# Shaping a minibinder interface on a Gp49 family protein

The target was a Gp49 family protein from Pseudomonadota, or possibly one domain of it: MNDQAIEQEIQDKQLTSPRLSPEHIDDMIIAGSYHVFPGTTVTVCCLTLRNGTKLVGTNYGAIDPKQHDWDRGKQEAYNEAREQVWQLEGYLLRQRLHEQQGNIRGGS

The starting design was an 83-residue minibinder: MISREDLIEAIADHLSEQADGINLGATLKVPSSPRVNYVFLTRSGAKIDARELAAENGLEPYSDDEIDEFVEAAAEIIEERRR

The two are predicted to dock like this:
Amino acid sequence: MNDQAIEQEIQDKQLTSPRLSPEHIDDMIIAGSYHVFPGTTVTVCCLTLRNGTKLVGTNYGAIDPKQHDWDRGKQEAYNEAREQVWQLEGYLLRQRLHEQQGNIRGGS
Amino acid sequence: MISREDLIEAIADHLSEQADGINLGATLKVPSSPRVNYVFLTRSGAKIDARELAAENGLEPYSDDEIDEFVEAAAEIIEERRR
């Protein structure tokens, strides 16, 4: 199974569903929050998607807190959660294409 | 009849009750300190709330671009209030 071939089919067919793009991924994310565990460099980011799905990303940070970049820790936790959106949307796209192959072959 | 300025203020009031800030850009804007908790809305999330608030005030539909402008203006108000 080839993700590039799937992307090409979507572009060629101009499907009515949102296509898988960075803009679509970011549009799915409507809210988020950060928590830094007191006394540590551990950052958790929880994102909320349009459909209510919650996704959690983490960053453990530097062993020495004096070496830890707090802004980078928050950005990395956010990025980890955002990558999960990409995986979920990729699965949904593959599933829709799978179902359309059944419909195209004259299935009911 | 509510003015655009009053609507923007109402949006800012509503959004500030939901979040500590609004992230409008492609790059995540984060506090520069080791703040323990921070809750934010994205542009997409804020526009959902802004559309609902505009509709509740009986105003017929603002365009997507107008809602986006209201969210940008409201985010600026929220930042000024937090200074």
């Amino acid at each position: 199974m080839n993700d590039q071939a799937i992307e090409q089919e979507i572009q060629d067919k101009q499907l009515t569903s949102p296509r898988l793009s960075p803009e679509h991924i970011d549009d799915m994310i409507i809210a988020g929050s950060y928590h830094v565990f007191p006394g540590t460099t551990v950052t958790v980011c929880c994102l909320t998607l349009r459909n209510g799905t919650k996704l959690v990303g983490t960053n453990y940070g530097a062993i020495d807190p004096k070496q830890h970049d707090w802004d980078r820790g928050k950005q990395e936790a956010y990025n980890e959660a955002r990558e999960q959106v990409w995986q979920l949307e990729g699965y949904l796209l593959r599933q829709r294409l799978h179902e359309q192959q059944g419909n195209i072959r004259g299935g009911s | 009849m509510i003015s655009r300025e009053d609507l923007i203020e109402a949006i800012a009031d509503h959004l500030s009750e939901q979040a500590d800030g609004i992230n409008l850009g492609a790059t995540l804007k984060v506090p520069s300190s080791p703040r323990v908790n921070y809750v934010f809305l994205t542009r997409s999330g804020a526009k959902i709330d802004a559309r609902e608030l505009a509709a509740e005030n009986g105003l017929e539909p603002y365009s997507d671009d107008e809602i986006d402008e209201f969210v940008e203006a409201a985010a600026e108000i929220i930042e000024e209030r937090r200074r």

The site lay along a target β-strand and its neighbouring helices. Binder V36, Y38, F40 and T42 paired backbone to backbone with target V36, Y34, G32 and I30, respectively. The preceding binder loop rested against target Y34, W70, K74 and Y78, while binder S44, in the following helix, hydrogen-bonded to target D27 and R50.

All structures and binding effects described here were computed rather than measured. Each round mutated the best design so far, termed the parent. Residues belong to the binder unless assigned to the target.

## The loop and the helix flanking the strand

Round 1 introduced V30P and R35D, following which predicted binding was enhanced. In the loop, proline kept the valine's contacts with target Y34 and K74 and also reached target D71. D35 no longer brushed target K74 as the arginine had. A stiffer loop or less positive charge near that lysine may have helped, and both mutations were carried forward.

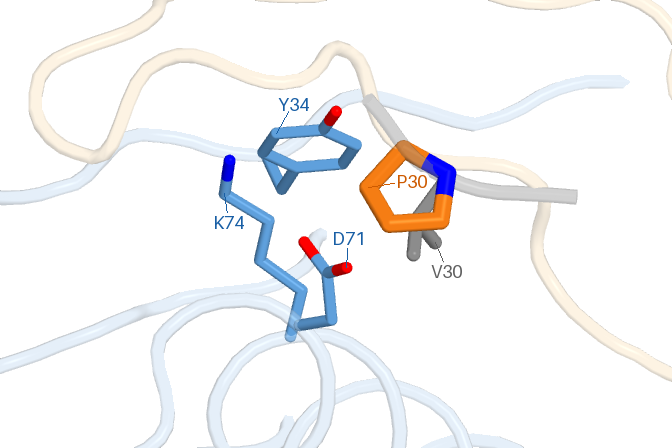
V30P beside target Y34, D71 and K74, with the old side chain gray, the new one orange and target residues blue. Throughout, dashed lines are the polar contacts of just the one model drawn; a bond that most other predictions lack is treated as absent in the text.

Round 2 combined P34E, D35Y and S44I, with an unfavorable effect on modelled binding. In the loop, E34 largely lost the proline's contact with target W70, and Y35 only grazed the surface. In the helix, I44 still lay against target D27 but lost the serine's hydrogen bonds. These effects could not be separated, and the parent was retained.

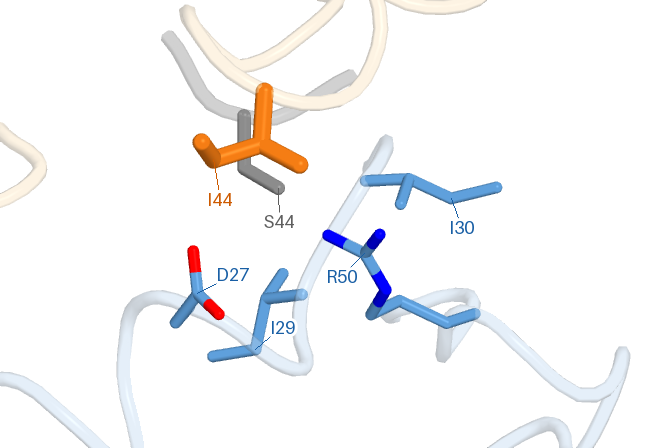
S44I among target D27, I29, I30 and R50.

In round 3, P31A, P34S and G45D were strongly detrimental to predicted binding. The prolines had rested on target Y34 and W70, respectively, and G45 had skimmed target I30. The variant could not be placed reliably, so its contacts were unknown. Because proline restricts the backbone, a looser loop was one possible cause.

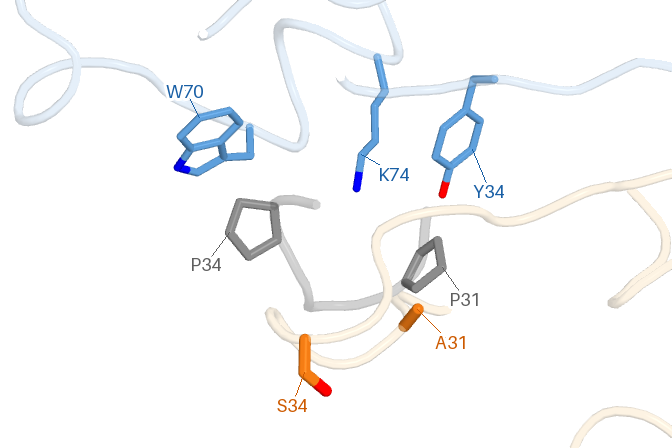
P34S and P31A near target Y34, W70 and K74, with the variant laid onto the parent's pose.

Round 4's V36P, V39T and F40W, compared with the parent, were predicted to enhance affinity. P36 restored backbone pairing with target V36, which had lapsed in the parent, and the hydroxyl-bearing T39 hydrogen-bonded to target S33. On the same strand, the larger ring of W40 spanned target Y34 as well as target G32, S33 and Y78. The loop also rearranged: L28 released its contacts, while T27 formed hydrogen bonds with target D26 and Y78. No mutation could be credited alone, and all three entered the new parent.

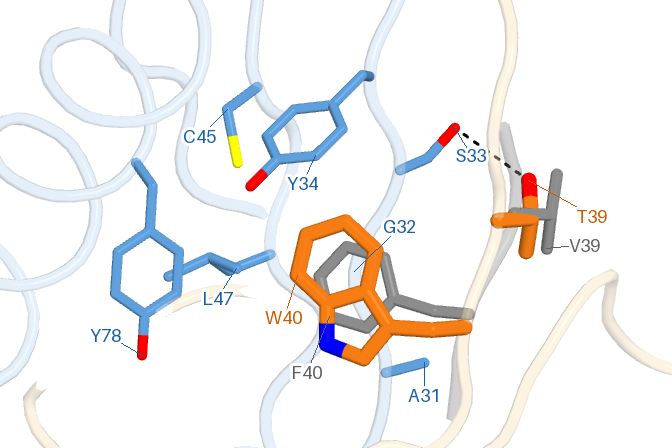
F40W and V39T with target G32, S33, Y34, C45, L47 and Y78.

Round 5 tested A26T, S44A and P61G, whose computed effect on binding was essentially null. T26 gave the loop a new hydrogen bond to target D26, whereas A44 kept its packing but lost the serine's hydrogen bonds to target D27 and R50. Position 61 stayed off the interface. Gains and losses may have cancelled, and the parent was unchanged.

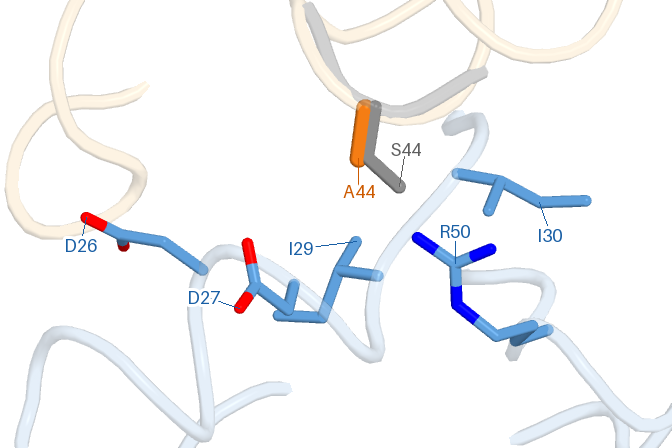
S44A near target D26, D27, I29, I30 and R50.

## The paired strand and its aromatic contacts

Following S32E, Y38R and L41V in round 6, predicted binding was greatly reduced. S32 had hydrogen-bonded to target D71, and glutamate instead placed a negative charge beside that carboxylate. R38 preserved the strand pairing but lost the tyrosine's packing against target Y34, while position 41 remained peripheral. Charge repulsion and lost aromatic contact were both plausible causes.

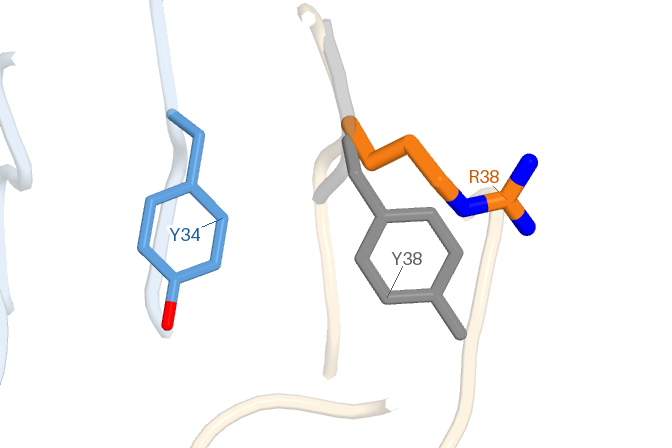
Y38R beside target Y34.

Round 7 paired P30L with W40F, and the prediction was strongly unfavorable. P30, which in this parent lay on target Q75 and Y78, gave way to a leucine against target Y34 and K74. F40 no longer covered target S33. T27 also disengaged and R51 approached the like-charged target R50, suggesting a disturbance well beyond the mutated side chains.

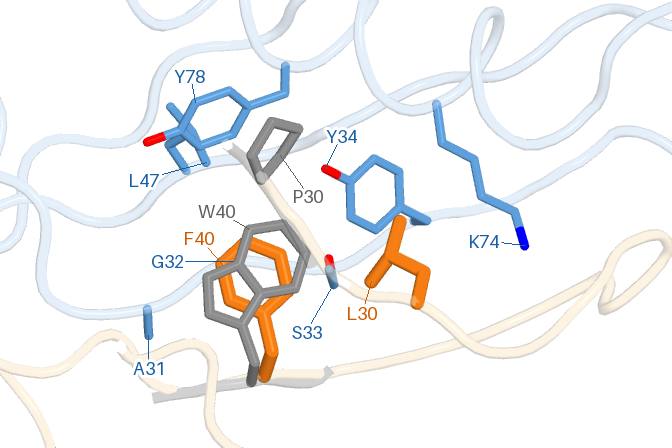
W40F and P30L with target G32, S33, Y34, K74 and Y78.

For modelled binding, round 8's P36E, Y38E and S44A were highly detrimental. E36 lost the proline's backbone pairing and packing with target V36. E38 formed a salt bridge with target K74 but gave up packing on target Y34. A44 shed the serine's hydrogen bonds, and T27 came away. An added ion pair evidently did not offset the combined losses.

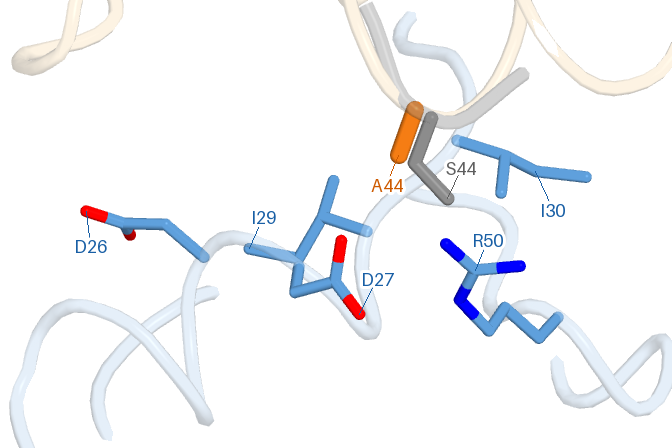
S44A with target D27, R50 and their neighbours.

In round 9, P36S, T39S and W40F were predicted to reduce affinity relative to the parent. S36 exchanged pairing with target V36 for a hydrogen bond to target K74. S39 lost the bond to target S33 despite retaining a hydroxyl, F40 covered only target G32 and Y78, and T27 detached. Smaller or more flexible residues may have seated the strand less securely.

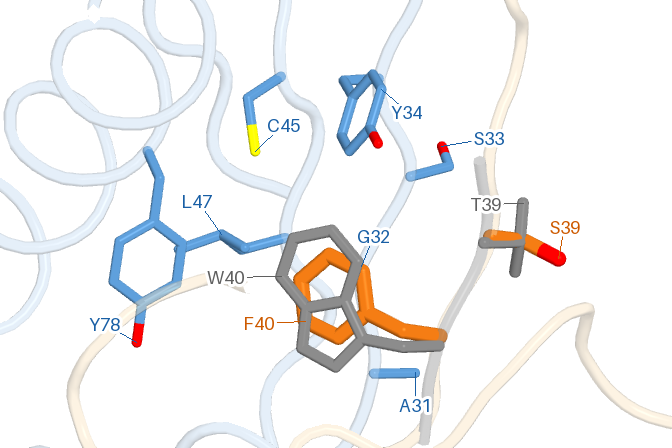
W40F and T39S beside target G32, S33, Y34 and Y78.

Round 10 brought I22Q, T27N and W40F, with a strongly unfavorable computed effect. N27 kept none of the threonine's contacts with target D26 and Y78, and P30 left target Q75 and Y78. Here F40 retained all the tryptophan's partners, which pointed toward the loop as a cause. Position 22, on another strand, lacked lasting target contact either way, although a polar residue there might have unsettled the fold.

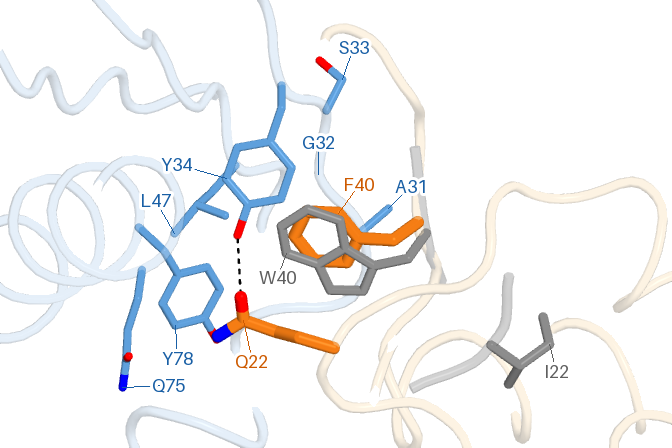
W40F and I22Q, shown with target G32, S33, Y34, Q75 and Y78.

After T27Y, S32N and W40Y in round 11, predicted binding fell sharply. The bulky Y27 lay against target Q75 instead of bonding to target D26 and Y78, and N32 lost the hydrogen bond to target D71. Y40 kept its backbone pairing but packed only against target G32. In this setting, another aromatic ring did not reproduce the tryptophan's broad coverage.

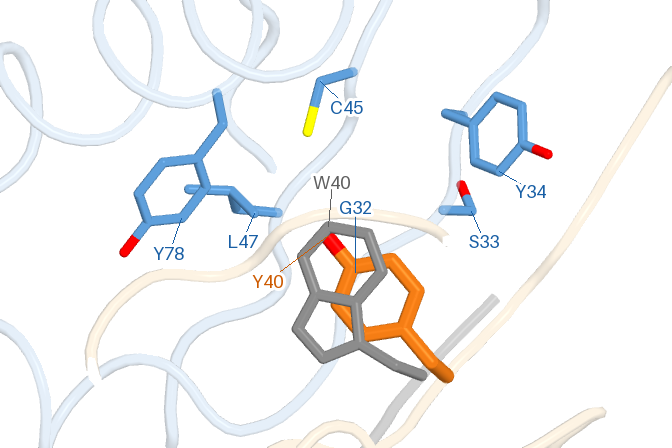
W40Y among target G32, S33, Y34, C45, L47 and Y78.

## The margins of the site

Round 12's P31D and G45R were expected to lower affinity compared with the parent. D31 replaced the proline's backbone hydrogen bond to target Y34 with a different bond and added packing, while R45 reached from the helix onto target I30. A26 and L28 gained contacts, but T27 lost its own. This loop rearrangement may have cost more than the new contacts supplied.

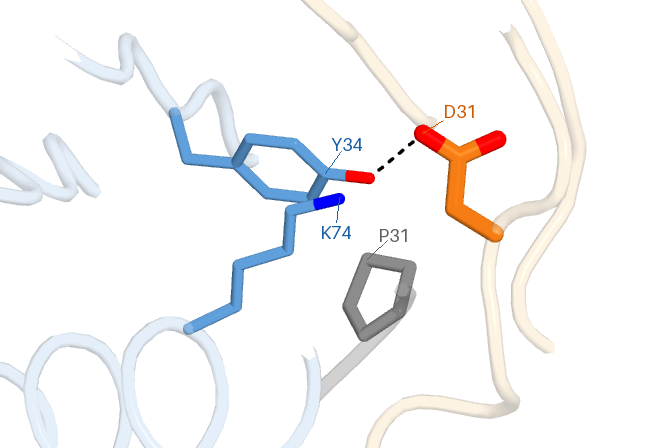
P31D near target Y34 and K74, with the parent laid onto the new pose.

For P30F and T42Y in round 13, the modelled effect was markedly unfavorable. F30 added packing against target Y34 and K74, and Y42 reached target Y78. However, the threonine's side-chain hydrogen bonds to the backbone of target I29 and I30 disappeared, as did the T27 contacts. Threonine holds its hydroxyl close to the strand, whereas tyrosine projects it far away, and the new rings may also have crowded the loop.

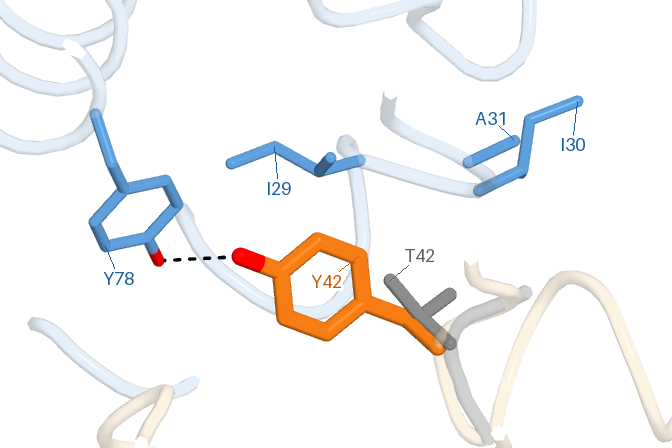
T42Y beside target I29, I30, A31 and Y78.

Following A26T, S44A and L53V in round 14, predicted binding was enhanced. As in round 5, T26 gained a hydrogen bond to target D26 and A44 retained only packing against target D27. T39 lost its bond to target S33. The two variants differed only in carrying L53V or P61G, both off the interface, so the contacts did not explain their different outcomes. This variant became the parent.

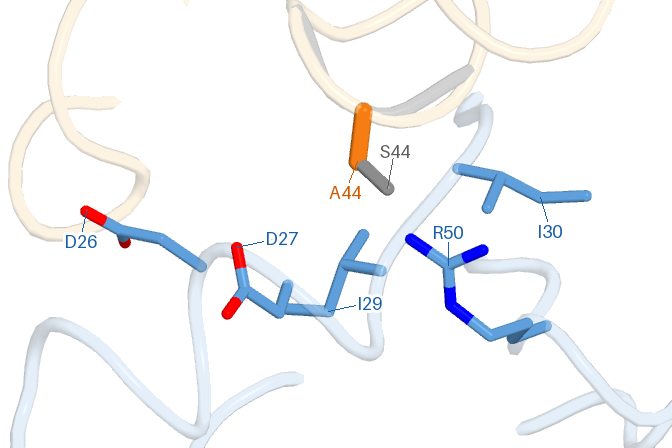
S44A alongside target D26, D27, I29, I30 and R50.

Round 15 combined T26A, T27D and T39S, and the prediction was unfavorable. In the parent, T27 hydrogen-bonded to target D26, Y78 and R82 and packed against target D26 and I29. D27 lost these contacts and set a like charge beside target D26, to which A26 no longer bonded. S39 gained packing on target S33, apparently too little to compensate.

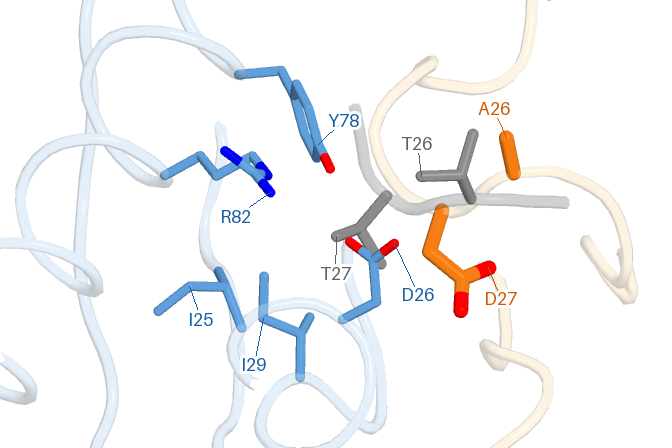
T27D and T26A among target I25, D26, I29, Y78 and R82.

In round 16, L28K, P34I and G45V were severely detrimental to predicted binding. L28 had nestled against target P22 and R82, which lysine only skimmed, perhaps because its charge was poorly suited to a neighbouring arginine. Position 34 remained marginal. V45 gained contact with target I30, but T26 and A44 lost their hold on target D26 and D27, respectively.

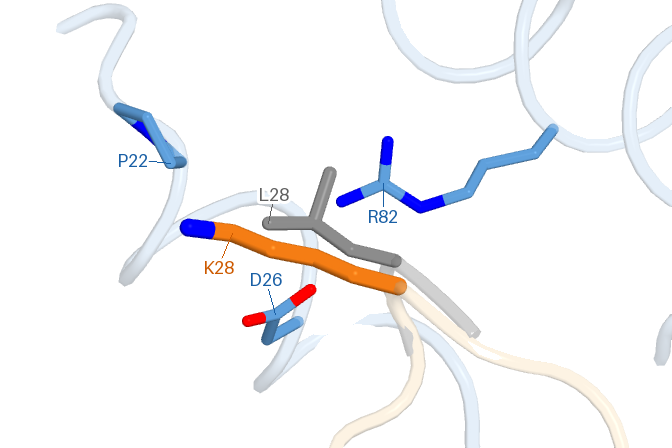
L28K near target P22, D26 and R82.

## The interface as a whole

The best design came from round 14 and was predicted to bind far better than the starting design. It carried A26T, V30P, R35D, V36P, V39T, F40W, S44A and L53V: MISREDLIEAIADHLSEQADGINLGTTLKPPSSPDPNYTWLTRAGAKIDAREVAAENGLEPYSDDEIDEFVEAAAEIIEERRR

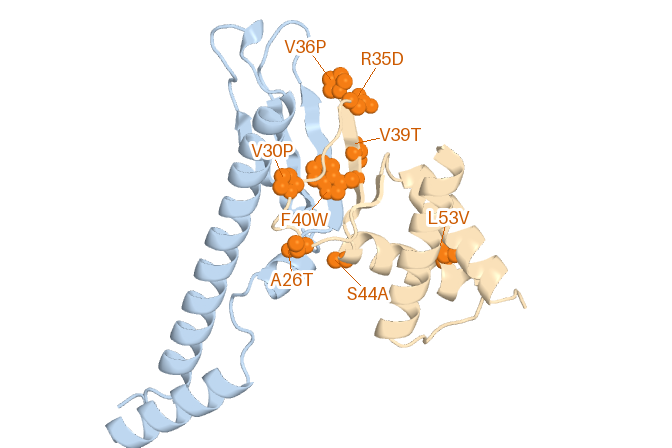
The final complex, with the target pale blue, the binder pale orange and side chains that differ from the start as orange spheres.

Because mutations always came in groups, preferences at individual positions remained inferences. The predictions favored backbone pairing along target I30 to V36, supported by proline at binder position 36, tyrosine at 38 against target Y34, and a broad tryptophan ring at 40 across target G32, S33, Y34 and Y78. At 42 they favored threonine, whose hydroxyl reached the target backbone. Every variant that replaced W40 fared worse, although each also lost the T27 contacts.

In the loop, the predictions favored small, uncharged hydroxyl residues at 26 and 27 beside target D26, with T27 also engaging target Y78 and R82. Leucine at 28, prolines at 30, 31 and 34, and serine at 32 completed the preferred arrangement. Side-chain hydrogen bonds from positions 39 and 44 appeared dispensable, since the best design lacked them.

The predictions disfavored combinations that placed acidic residues beside target D26 or D71, lysine beside target R82, or bulkier side chains at 27, 30, 42 or 45. Above all, they favored keeping the strand paired and T27 seated over gaining contacts elsewhere.